# Fitting a nanobody to the helices and loops of a DUF1993 protein

How do you grip a surface that is greasy in one place and charged right next door? Our target, a DUF1993 domain-containing protein from Phenylobacterium sp., offers helices bearing phenylalanines and a methionine, flanked by loops with acidic side chains and exposed backbone. A binder has to cover the hydrophobic parts without stranding the polar groups.

Here is the target: MNPLSFQAMVVINFSKQWPARVAGLEVPESIDETLDLAGYKAEIAKAKDWLAGLTAEKLAGREDVPVTFNLGMMEPTLPGQTWLTGFSTTNVYFHLSIAYAILRARGVPLGKPDMFAGGL

And here is the starting nanobody: QVQLAESGGGLVQPGGSLRLSCSASGGTSSLNSMGWYRQAPGKQRELVASIYLYGDGRTNYADSVKGRFTISRDNVEKRVYLEMNNLKPEDTAVYYCNAQSIYRFYWGQGTQVTVSS

Folding the sequences together gives this model.
Amino acid sequence: MNPLSFQAMVVINFSKQWPARVAGLEVPESIDETLDLAGYKAEIAKAKDWLAGLTAEKLAGREDVPVTFNLGMMEPTLPGQTWLTGFSTTNVYFHLSIAYAILRARGVPLGKPDMFAGGL
Amino acid sequence: QVQLAESGGGLVQPGGSLRLSCSASGGTSSLNSMGWYRQAPGKQRELVASIYLYGDGRTNYADSVKGRFTISRDNVEKRVYLEMNNLKPEDTAVYYCNAQSIYRFYWGQGTQVTVSS
């Protein structure tokens, strides 16, 4: 199992990079996975600010635009909405859940309600 | 964390040749591909060549360099090479090594290639 720092890196990167790829925008640079806690907090804040600037207009009409990406053993071309809602979203929640599990194993009092902190 | 180091750039006359090298160090086992991008002044960074780090090492080339450039890999030393032959003035750019995994990508600092009389 990859460490907590890796889980956080994937959540932050995928939250910015996949919307950018689907929208046809310049893809934000990957963050460093060796940051301290303050560094991760700063990168989360920057990612939230970047996402606040990602308007519905920038994504309009991108649902069926094909995107090609190298997954290591295959390089599929899939519609933008499949990448974003299927691949990226699933990965974000998968790695976020592993981060929760790591933190709970260390005694942090997290639970399923905390997964909804961003709202319904 | 992967670190990339490029070398081999320089000044060359039209029709000349250069060989770029890029070494990757750190946690390199997750990398899917490595390659080279270039950026001329005022232009966007563009793919030059890439090579898969798995399977048979499939390569991809930009149309503008096919037949003149060859990418190769050394998986033991975690290196990739770009052999650039029959260089033209339009090949002048900063050449960046790139490495990619599913989760993130890395850039080198770049090496200048100048093709001029």

Every structure and binding effect you will see is computed, and none is measured. Numbering runs sequentially along each chain, without an antibody scheme. Substituted residues always belong to the binder, and the partners they touch belong to the target.

## CDR3 and the acidic loop

We begin with Arg104 to Gln and Phe105 to His. The arginine packs against the target's Met9 and hydrogen-bonds to the Ile31 backbone; the phenylalanine lies against Val27 and Glu29, with a backbone hydrogen bond to Ser30. This mutant comes out far behind in the prediction. No reliable pose emerges, and we cannot apportion the blame.

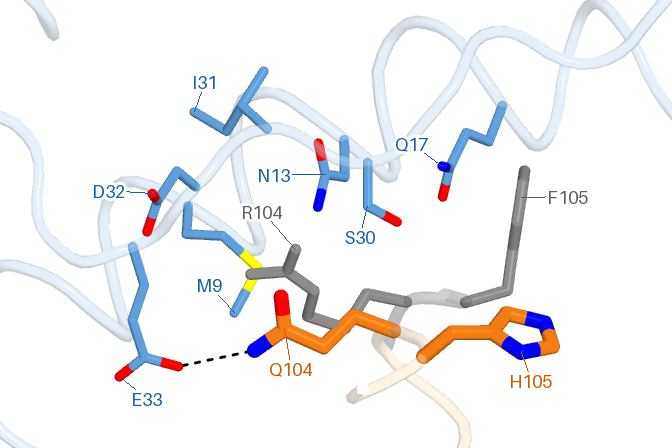
Arg104 to Gln and Phe105 to His near target Met9, Ser30 and Ile31, with old side chains gray, new ones orange and target residues blue. Only one of the repeated predictions is pictured each time, with dashes for its possible hydrogen bonds; the text goes by what most predictions agree on, which may be fewer bonds.

Now take Phe105 to Thr alone, replacing that ring beside Val27 and Glu29. The mutant is predicted to bind better and becomes the best design so far. Threonine keeps the bond to Ser30, while binder Arg45 gains a salt bridge with Glu29 and binder Gln1 bonds to the Glu33 backbone. A small polar residue may let the nanobody settle against this acidic loop.

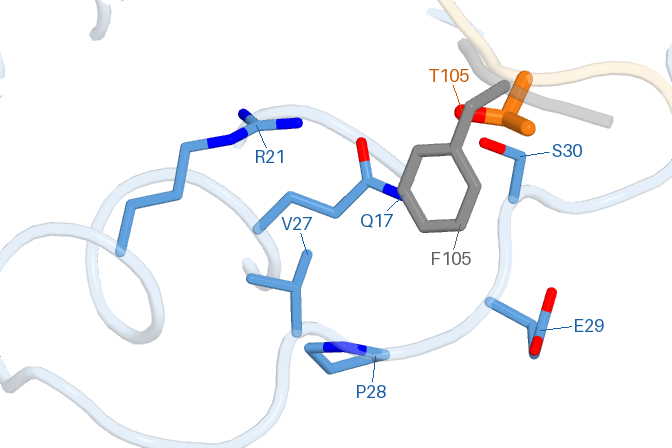
Phe105 to Thr beside target Val27, Glu29 and Ser30.

## Around the target's Asn70 loop

Next is Asn32 to Leu, in CDR1, where the asparagine hydrogen-bonds to the backbone of Asn70 and rests on Gly72. By the score, this is far inferior. The model finds no convincing pose, perhaps because leucine offers nothing polar to that exposed backbone.

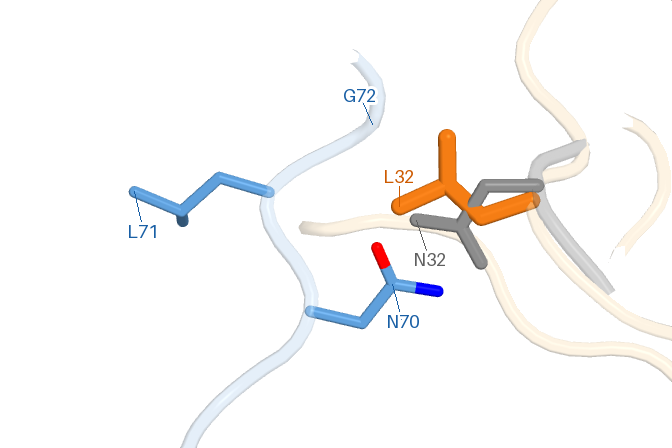
Asn32 to Leu beside target Asn70, Leu71 and Gly72.

Consider Tyr54 to Lys together with Ile102 to Tyr. In CDR2, Tyr54 hydrogen-bonds to Asn70 and covers Gly72 and Met73; in CDR3, Ile102 touches Leu71. The pair is expected to enhance affinity, and we carry both forward.

The pose shifts. Lys54 has no lasting partner, but Tyr102 reaches Phe14 and Phe87 as well as Leu71. Binder Arg45 forms a salt bridge with Glu26, binder Gln100 bonds to Arg21, and Gln1 lets go of Glu33. Filling an aromatic patch is a plausible benefit, although neither substitution is isolated.

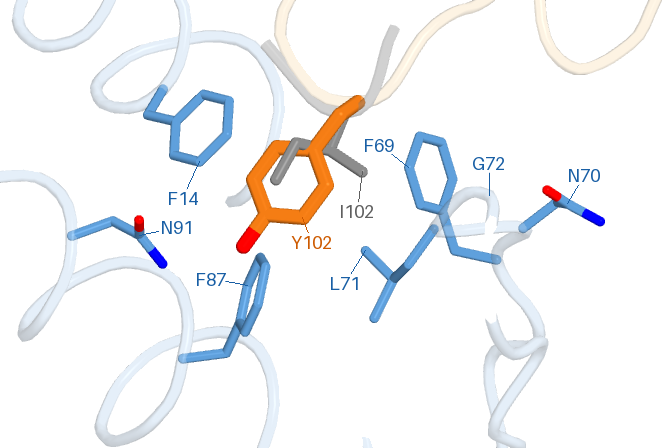
Ile102 to Tyr among target Phe14, Leu71 and Phe87.

## From Glu75 across to the helices

We now combine Tyr52 to Arg with Thr105 to Pro. Tyr52 packs on Asn70 and hydrogen-bonds to Glu75. In the current pose, Thr105 bonds to Arg21, touches Val27 and pairs its backbone with that of Ser30. The mutant is predicted to bind much worse. Arg52 makes a salt bridge with Glu75, but Pro105 only grazes Ser30, and the links to Glu26 and Arg21 disappear. Proline lacks a backbone NH, which could undo the pairing.

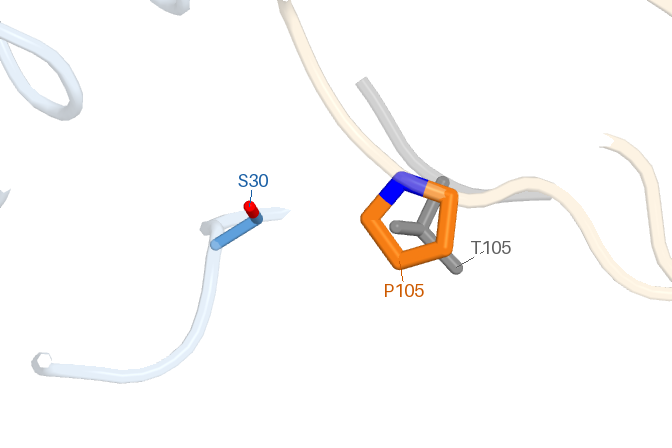
Thr105 to Pro beside target Ser30, with the old binder superimposed on the new pose.

What about Ser101 to Lys with Arg104 to Lys? The serine just brushes Phe69, while the arginine lies along Met9 and Ser30 and forms a salt bridge with Glu33. The prediction puts this mutant far behind. With no dependable pose, contacts cannot tell us why.

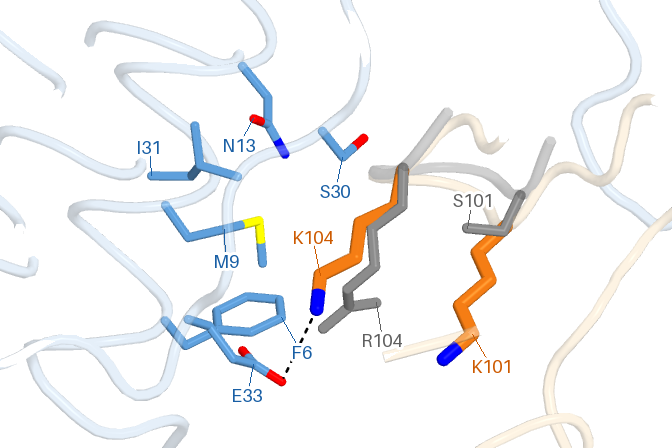
Ser101 to Lys and Arg104 to Lys, with target Met9, Ser30 and Glu33.

Try Tyr102 to Glu, which puts an acid where the ring meets Phe14, Leu71 and Phe87. Predicted binding is essentially unchanged, so we keep tyrosine. Glutamate retains only Leu71, and binder Gln1 picks up Asp32. Apparently the aromatic packing here is less decisive than it looks.

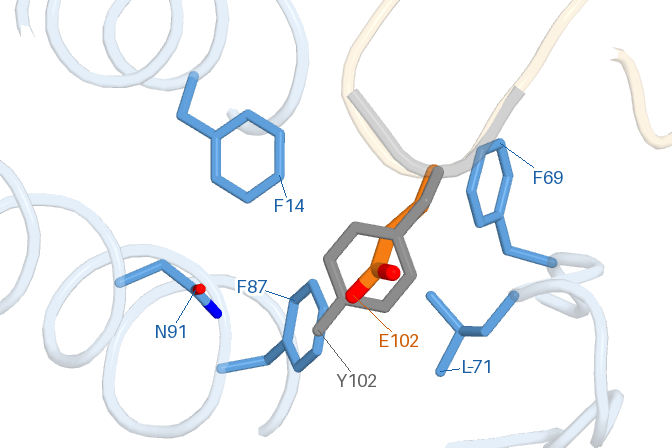
Tyr102 to Glu near target Phe14, Leu71 and Phe87.

Then comes Gln100 to Thr with Tyr102 to Ile, altering the hydrogen bond to Arg21 and that same ring. This mutant is inferior by the score. Thr100 finds no stable contact, and Ile102 packs on Phe69 and Leu71. The pose moves, gaining a salt bridge from binder Arg104 to Asp32 but losing the one from Arg45 to Glu26. That rearrangement may be the cost, and either substitution could cause it.

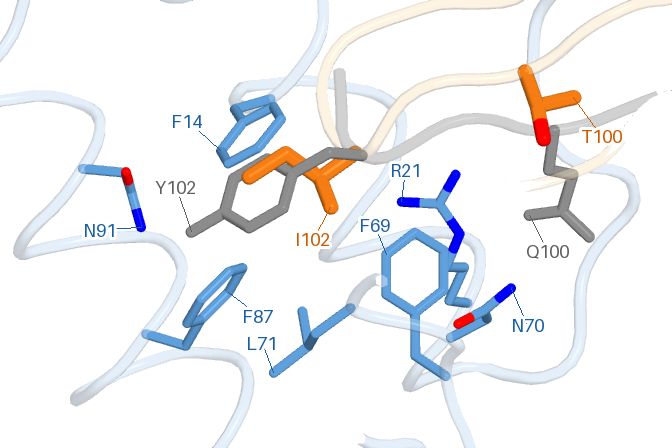
Gln100 to Thr and Tyr102 to Ile near target Arg21, Phe69 and Leu71.

## The helix bearing Met9

Look at Tyr103 to Asp. This tyrosine nestles among Phe6, Met9, Val10 and Phe14, with a backbone hydrogen bond to Asn13. The substitution is expected to reduce affinity sharply. No credible pose remains, probably because a short, charged side chain is costly to bury among those hydrophobic groups.

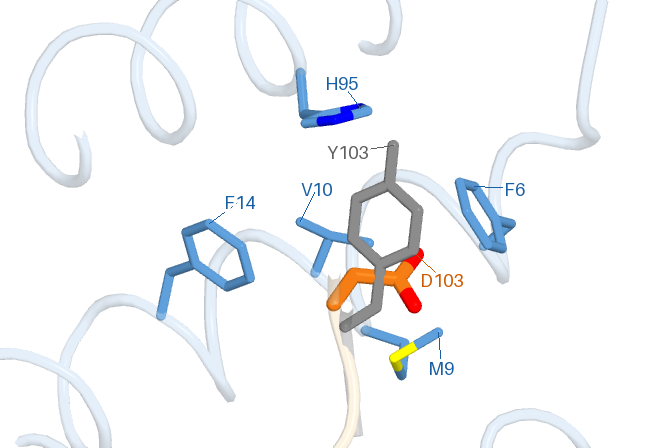
Tyr103 to Asp among target Phe6, Met9, Val10 and Phe14.

Next, Tyr52 to Leu and Arg104 to Ala change the residues that bond to Glu75 and Glu33, respectively. The mutant comes out far behind in the prediction, and its pose is uncertain. Neither replacement can hydrogen-bond to a carboxylate through its side chain, so both are suspects.

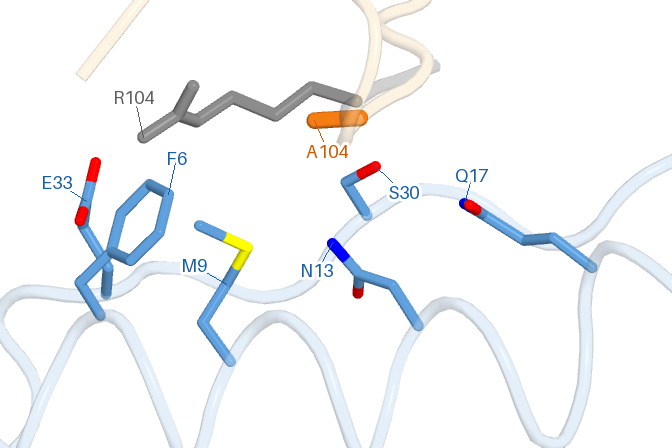
Arg104 to Ala near target Met9, Ser30 and Glu33.

Suppose we make only Arg104 to Trp, at the position touching Met9, Ser30 and Glu33. This is predicted to bind worse. Tryptophan preserves the packing but cannot make the salt bridge. Neighbouring Tyr103 also loses its contacts with Met9 and Asn13, suggesting that the bulky ring disturbs CDR3.

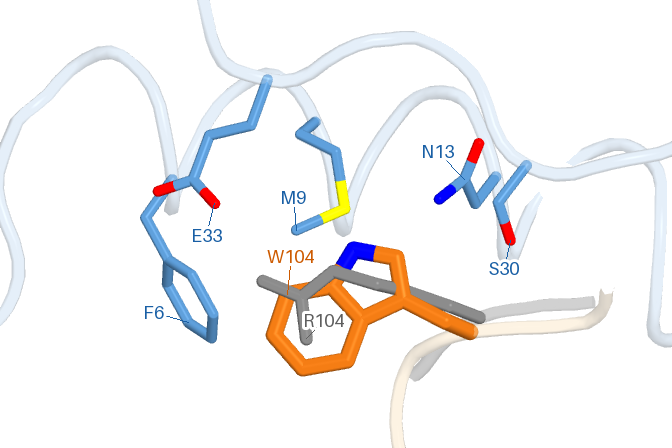
Arg104 to Trp near target Met9, Asn13 and Glu33.

Now pair Tyr103 to Ala with Tyr106 to Leu. The first tyrosine sits in the hydrophobic patch on the helix; the second merely skims Glu29 and Ser30. The score rates the mutant far inferior. Ala103 still touches Val10 and Phe14 but no longer reaches Phe6 or Met9, Leu106 makes no consistent contact, and the links to Glu26 and Arg21 go. An underfilled patch is a likely reason, though Leu106 may contribute.

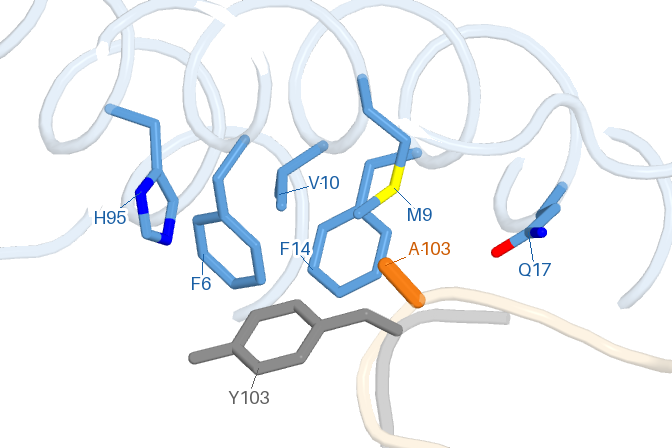
Tyr103 to Ala among target Phe6, Met9, Val10 and Phe14.

Here is Arg104 to Lys by itself, again beside Met9, Ser30 and Glu33. The mutant is predicted to bind much worse. Yet lysine keeps the packing and the salt bridge, and the only loss is between binder Tyr103 and Met9. The contacts hardly explain so large a drop. Arginine's flat guanidinium group may supply a geometry that charge alone cannot.

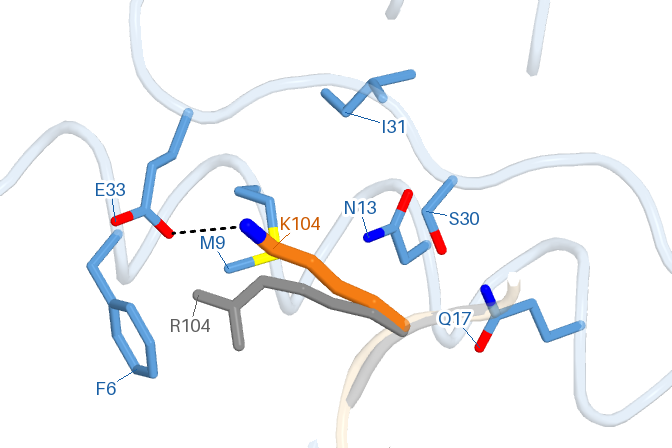
Arg104 to Lys near target Met9, Ser30 and Glu33.

With Arg104 to Phe, a plain ring replaces the side chain spanning Met9, Ser30 and Glu33. We can expect reduced affinity from this one. As with tryptophan, the packing stays and the salt bridge goes. Binder Tyr103 gains a hydrogen bond to His95 but loses Met9 and Asn13, so position 104 may help to seat its neighbour.

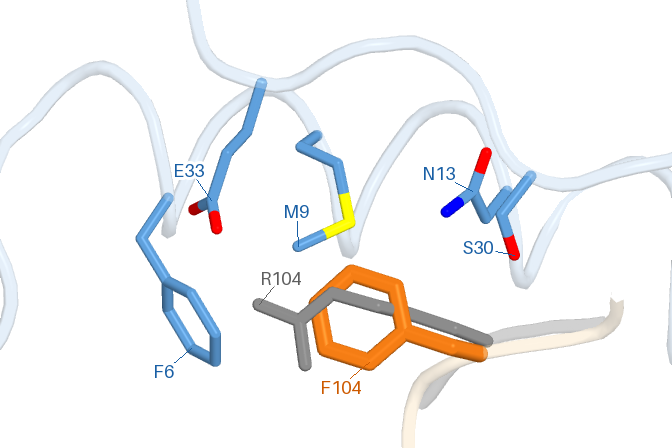
Arg104 to Phe near target Met9, Asn13 and Glu33.

## Glu75, Asn70 and Phe69

Take Tyr52 to Arg on its own, replacing the ring that touches Asn70 and hydrogen-bonds to Glu75. It comes out ahead in the prediction and is our new best design so far. Arginine forms a salt bridge with Glu75, which plausibly outweighs the lost packing and the lost bond from binder Gln100 to Arg21. This also points to proline as the trouble in the earlier pairing.

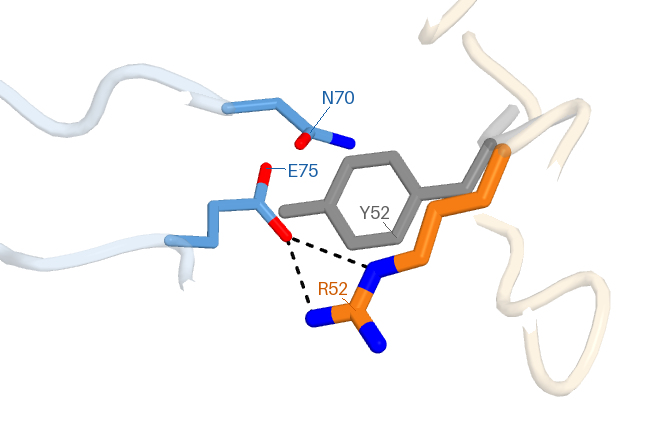
Tyr52 to Arg beside target Asn70 and Glu75.

On that design we make Ser33 to Thr and Gln100 to Asp. The serine has only a glancing contact with Asn70, as does the glutamine with Arg21 and Phe69. This mutant is superior by the score, and both substitutions stay. Thr33 hydrogen-bonds to Asn70, and Asp100 packs on Phe69, with no salt bridge to Arg21. A closer fit along this loop may be responsible, but we cannot divide the credit.

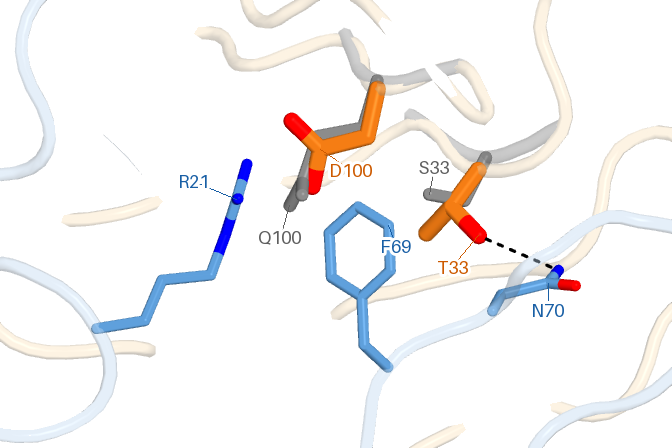
Ser33 to Thr and Gln100 to Asp near target Arg21, Phe69 and Asn70.

Consider Ser101 to Ile with Tyr106 to Glu. Ser101 lightly touches Phe69, and Tyr106 lightly touches Glu29 and Ser30. The pair is expected to reduce affinity greatly. No trustworthy pose is found; isoleucine might crowd CDR3, or glutamate might be repelled by the acidic loop.

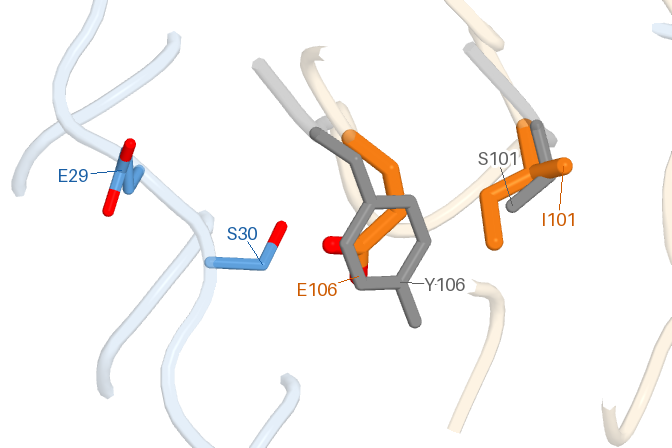
Ser101 to Ile and Tyr106 to Glu, with target Glu29 and Ser30.

## What this surface asks of a binder

The best design overall carries Thr33, Arg52, Lys54, Asp100, Tyr102 and Thr105. It has a confidently modelled interface and is predicted to bind far better than the starting nanobody.

Its sequence is: QVQLAESGGGLVQPGGSLRLSCSASGGTSSLNTMGWYRQAPGKQRELVASIRLKGDGRTNYADSVKGRFTISRDNVEKRVYLEMNNLKPEDTAVYYCNADSYYRTYWGQGTQVTVSS

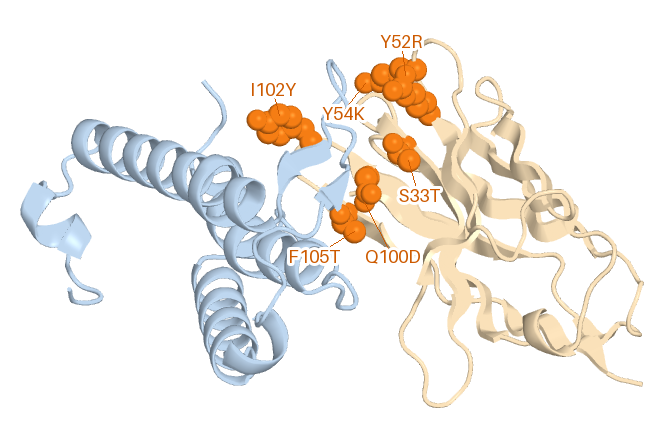
The final complex, with the target pale blue, the binder pale orange and side chains that differ from the start as orange spheres.

The predictions favor a CDR3 anchored by binder Tyr103 on the hydrophobic helix and Arg104 reaching from Met9 to Glu33. Beside them, they favor a small polar residue at 105, its backbone free to pair with the target's Ser30. Position 102 is more forgiving, with tyrosine and glutamate faring alike.

Around that core, the model prefers polar partners for the target's loops: binder Arg52 for Glu75, framework Arg45 for Glu26, and Asn32 for Asn70. Thr33 and Asp100 are supported only as a pair.

The predictions argue against aspartate at 103, leucine at 32, proline at 105, and lysine or an aromatic ring at 104. Changes at 101 and 106 fare badly too, but only ever appear alongside another substitution, so treat those positions with caution.